Biochemist: Which surface does this 80-residue minibinder cover on its target, a FecR protein domain-containing protein from Betaproteobacteria?

Target: MKITWLGRLSCSAILGLAFSSPVVAQASAAGATAQVWVAQVKVSRGIVRIERGGQRFPSPVGARLKVGDAVITEANGSVGLMFADNSTLSMGPAGEVQLKTFNYDPTTYLGAFDAFVKQGTVSLQAGNLAQGAPDSVKISTPQAEVKGNARQFMVNVEENK

Starting binder: SKYDLEVIADLSAAPLTLEEYKEKAEAVREYFERVKNVEGIEVEEREDGIFSIKFLPAKSEKEKEERQKILEELLEIISQ

Structural biologist: It covers the strands and loops near the target's C-terminus. The binder's first strand pairs with the backbone of target M154, N156 and E158, while its second helix lies over E145 and V146. Residues numbered above 140 are always the target's, and the rest are the binder's. Every structure and outcome here is a prediction, with no binding measurement behind it.

Biochemist: What does E72D do in the second helix?

Structural biologist: It ranks better and becomes the incumbent, the design that further edits build on. E72 grazes K147, whereas the shorter D72 grazes E145, and L71 eases away from V146. These faint contacts don't explain the gain.

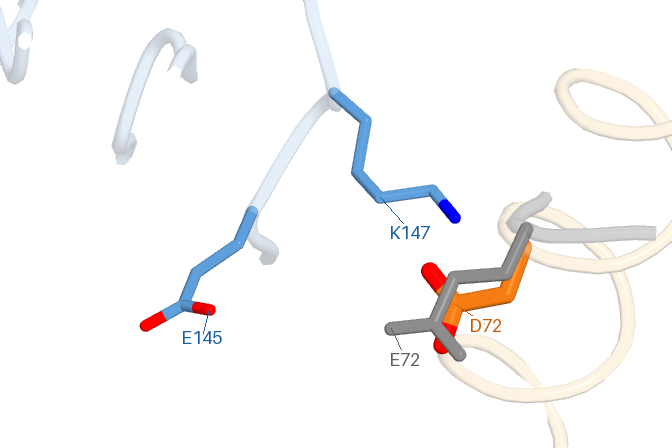
E72D is shown with the old side chain gray, the new one orange, and target E145 and K147 blue. Each close-up shows one of several predicted models, with close polar atoms joined by dashes; the discussion ignores those that don't recur across predictions.

Biochemist: And L71Y with D72E?

Structural biologist: That variant ranks far worse. In the incumbent, L71 lightly touches A144, E145 and V146, but the variant has no reliable pose to compare. Since D72E only restores the starting residue, I suspect the bulky, polar tyrosine.

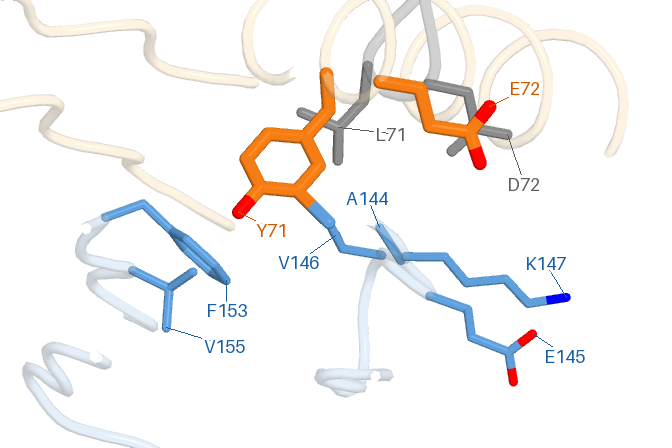
L71Y and D72E are shown with target A144 to K147, F153 and V155.

Biochemist: How about V7W, in the first strand?

Structural biologist: It also ranks far worse. V7 rests against V146, and tryptophan reaches F153 and V155 as well. Touching more hydrophobic residues need not mean fitting better, and the large ring may strain the strand pairing.

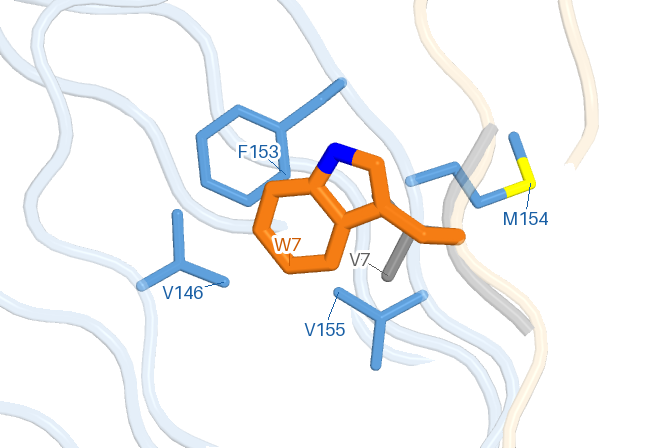
V7W appears beside target V146, F153, M154 and V155.

Biochemist: What comes of D4S with L75M?

Structural biologist: The pair ranks far better, and both edits carry forward. S4 keeps the backbone pairing with E158 but gives up D4's contacts with Q143, while M75 sits against V146 as leucine does. K2 gains a salt bridge to E159 and a backbone hydrogen bond to N160, though L5 leaves Q143 and E6 loses a hydrogen bond to N156. Removing a negative charge near E158 and E159 may help, as may methionine's flexibility, but this variant cannot separate them.

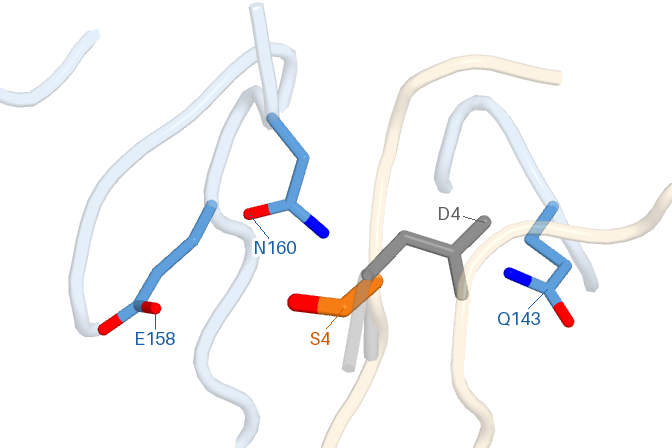
D4S is shown with target Q143, E158 and N160.

Biochemist: And Y31F with L74F, one in each helix?

Structural biologist: They rank better, giving a new incumbent. Neither position holds a steady target contact before or after, yet M75 now reaches F153, I78 meets A150, and Q80's backbone hydrogen-bonds to N149. Altered packing within the binder may settle the end of its second helix onto the target.

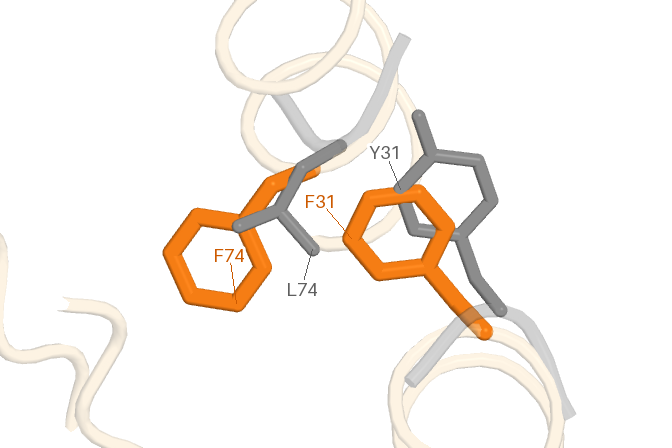
Y31F and L74F are shown, with no target residue close enough to draw.

Biochemist: What about P15Y with Q68L?

Structural biologist: This ranks worse. Loop residue P15 lies against R151, which tyrosine only brushes, although A14's backbone gains a hydrogen bond there. In the second helix, L68 still touches A144 but cannot make glutamine's hydrogen bond to the E145 backbone. The incumbent's polar links from K64 to P142, R67 to Q143 and D72 to K147 also go. Either edit could be responsible.

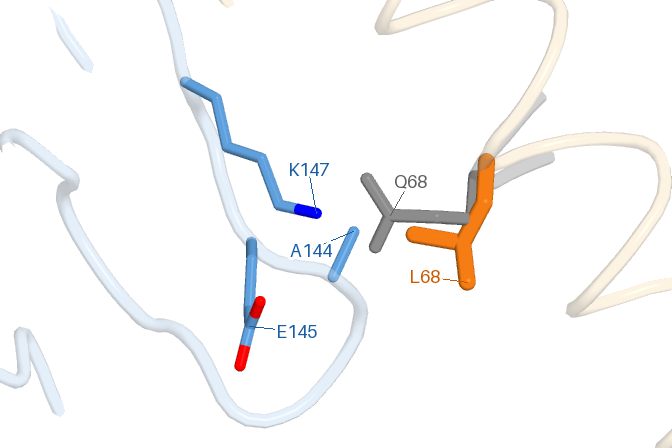
Q68L appears with target A144, E145 and K147.

Biochemist: How do the loop edits P57T and S79L fare?

Structural biologist: Worse than the incumbent. T57 only skims Q143 and N160, where proline fits against N160. L79 still touches N149 but lacks serine's hydrogen-bonding hydroxyl. Q80's bond to N149 and K2's salt bridge disappear too, so both ends of the interface seem to loosen.

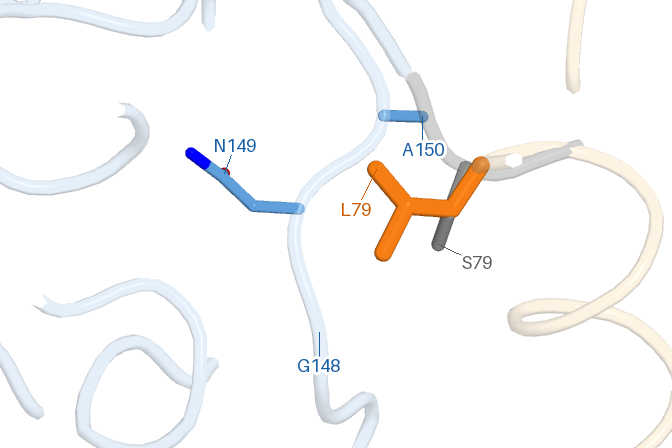
S79L is shown beside target G148, N149 and A150.

Biochemist: And V7F with Q68Y?

Structural biologist: The ranking is far worse. F7, like tryptophan, extends beyond V146 to F153 and V155, while Y68 keeps A144 but loses E145. The D72 salt bridge and Q80's bond to N149 are lost as well. Either ring may be too large for its place.

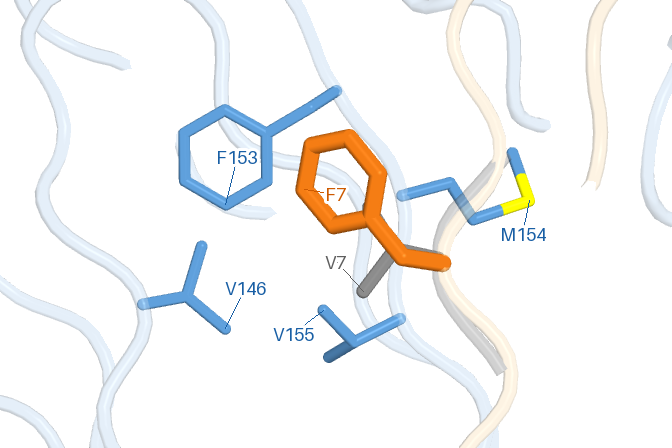
V7F is shown with target V146, F153, M154 and V155, the old binder laid onto the new pose.

Biochemist: What happens with K2Q and P57L?

Structural biologist: Together they rank worse. Neutral Q2 keeps the backbone bond to N160 but cannot form a salt bridge with E159, and L57 leaves N160 to graze Q143. K64 also loses its contacts. A new hydrogen bond from S1 to E159 apparently doesn't compensate.

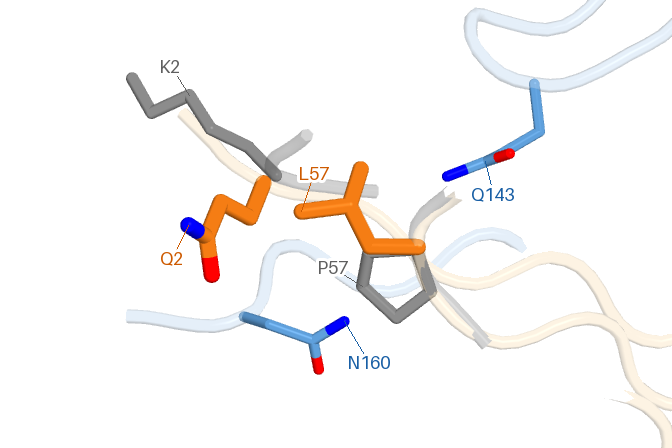
K2Q and P57L appear with target Q143 and N160, the old binder overlaid on the new pose.

Biochemist: What about L71F alone?

Structural biologist: It ranks far worse. In this incumbent L71 rests on V146; phenylalanine adds A144 and E145, while D72 loses K147 and Q80 loses N149. The ring probably displaces the helix, which suggests that size also matters in the tyrosine variant.

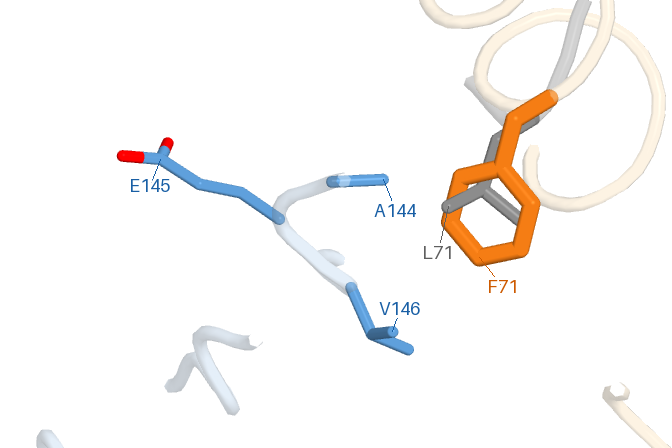
L71F is shown against target A144, E145 and V146.

Biochemist: And the reversion M75L?

Structural biologist: Going back ranks worse. Leucine retains V146 but misses F153, and Q80's bond to N149 goes. This isolates a benefit of methionine in the current design, plausibly the reach of its longer, unbranched side chain.

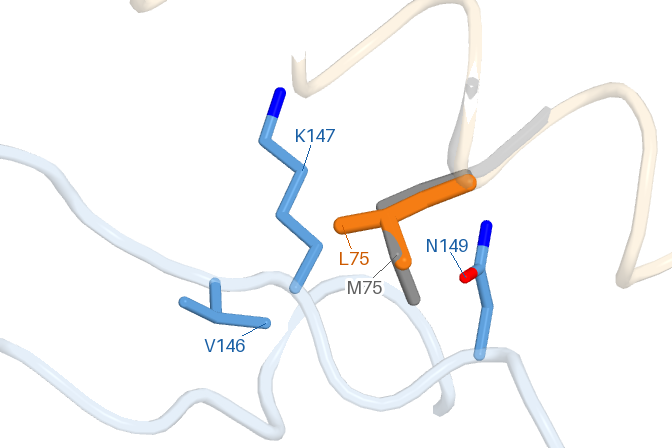
M75L appears with target V146, K147 and N149, the old binder laid onto the new pose.

Biochemist: How does I8M with K64G compare?

Structural biologist: It ranks about the same, so the incumbent stays. M8 keeps the backbone pairing with M154 and adds packing against it, while G64, in the second helix, gives up lysine's contacts with P142 and Q143. Either both edits matter little or their effects cancel.

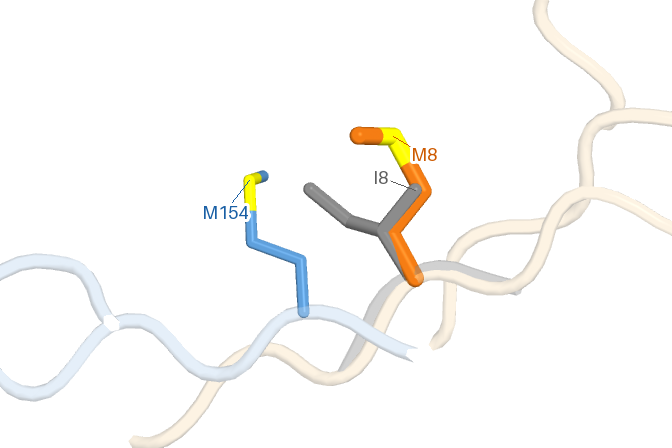
I8M is shown beside target M154.

Biochemist: What does Q68W do?

Structural biologist: That one ranks far worse. Tryptophan stays against A144 but hydrogen-bonds to the backbone of Q143 instead of E145. L5 and S79 gain contacts, while R67, D72 and Q80 lose polar ones. Every replacement of Q68 loses the E145 bond, suggesting that a slim polar side chain suits this strand edge.

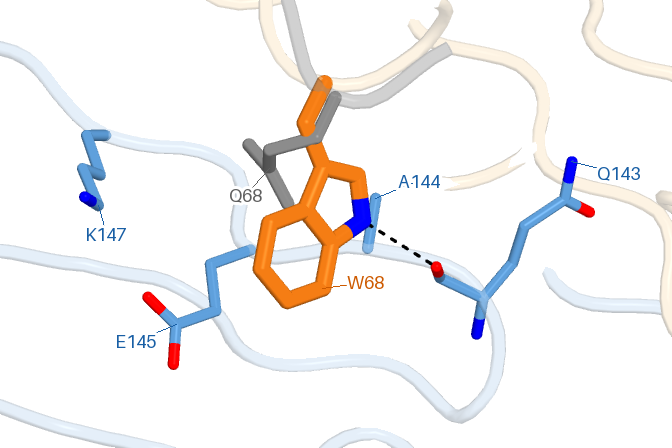
Q68W appears with target Q143, A144, E145 and K147.

Biochemist: And I8S with D72Q?

Structural biologist: The ranking is essentially unchanged, and neither edit is kept. S8 preserves the pairing with M154, which uses only backbone atoms. Q72 loses the salt bridge and merely brushes K147, M75 gains contact with that lysine, and L56 loses its bond to Q143. The salt bridge looks dispensable here.

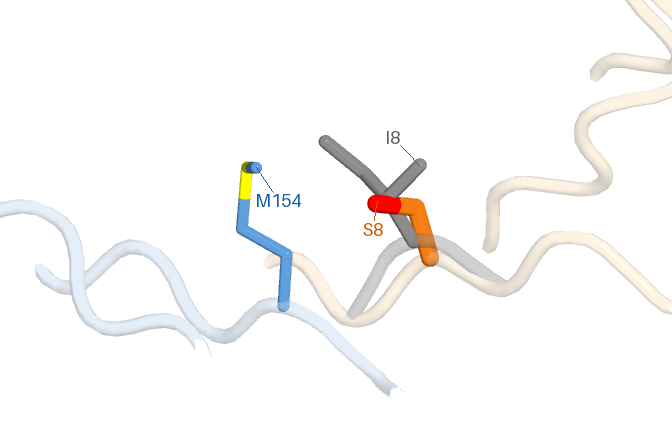
I8S is shown next to target M154.

Biochemist: What about E6L with A58F?

Structural biologist: They rank about level with the incumbent, which stays. L6 keeps the backbone bond to N156 and adds packing, and loop residue F58 leans on Q143, which alanine hardly reaches. L5 also meets Q143, but K64 and R67 lose their contacts, so new packing may simply offset lost hydrogen bonds.

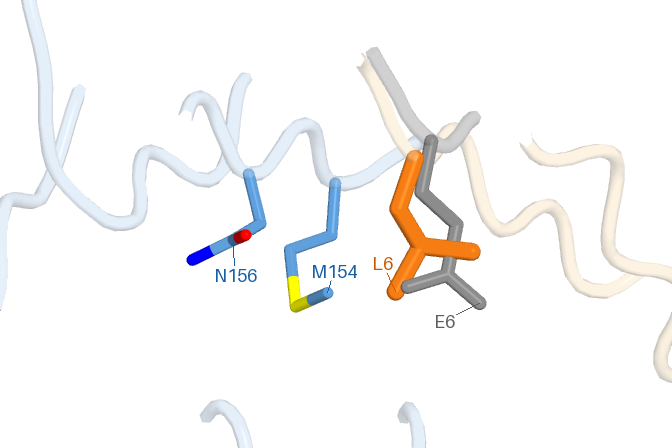
E6L appears with target M154 and N156, the old binder overlaid on the new pose.

Biochemist: Which design is best overall?

Structural biologist: The one carrying D4S, Y31F, E72D, L74F and L75M. It ranks far better than the start, and its interface is confidently predicted.

Final binder: SKYSLEVIADLSAAPLTLEEYKEKAEAVREFFERVKNVEGIEVEEREDGIFSIKFLPAKSEKEKEERQKILDEFMEIISQ

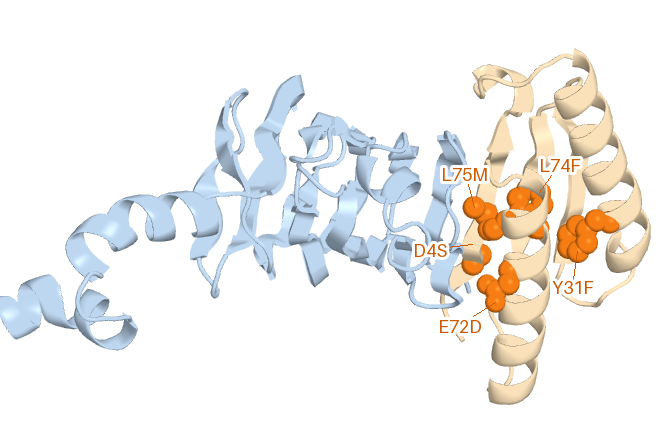
The final complex shows the target in pale blue and the binder in pale orange, with side chains that differ from the start as orange spheres.

Biochemist: So what does this target want from a binder?

Structural biologist: The predictions favor a strand whose positions 4, 6 and 8 pair with the backbone of target E158, N156 and M154, with some freedom of side chain at 6 and 8. Around target V146 they favor modest aliphatic residues, V7 and L71, with flexible M75 reaching F153. Q68 supplies a hydrogen bond to the E145 backbone.

Paired edits give less certain support to a positive K2 near E159, a small neutral S4, proline at 57, a hydroxyl at 79 for N149, and phenylalanines at 31 and 74 away from the interface. The clearest thing to avoid is an aromatic ring at 7, 68 or 71: every variant with one ranks far worse, even when the ring touches more of the target.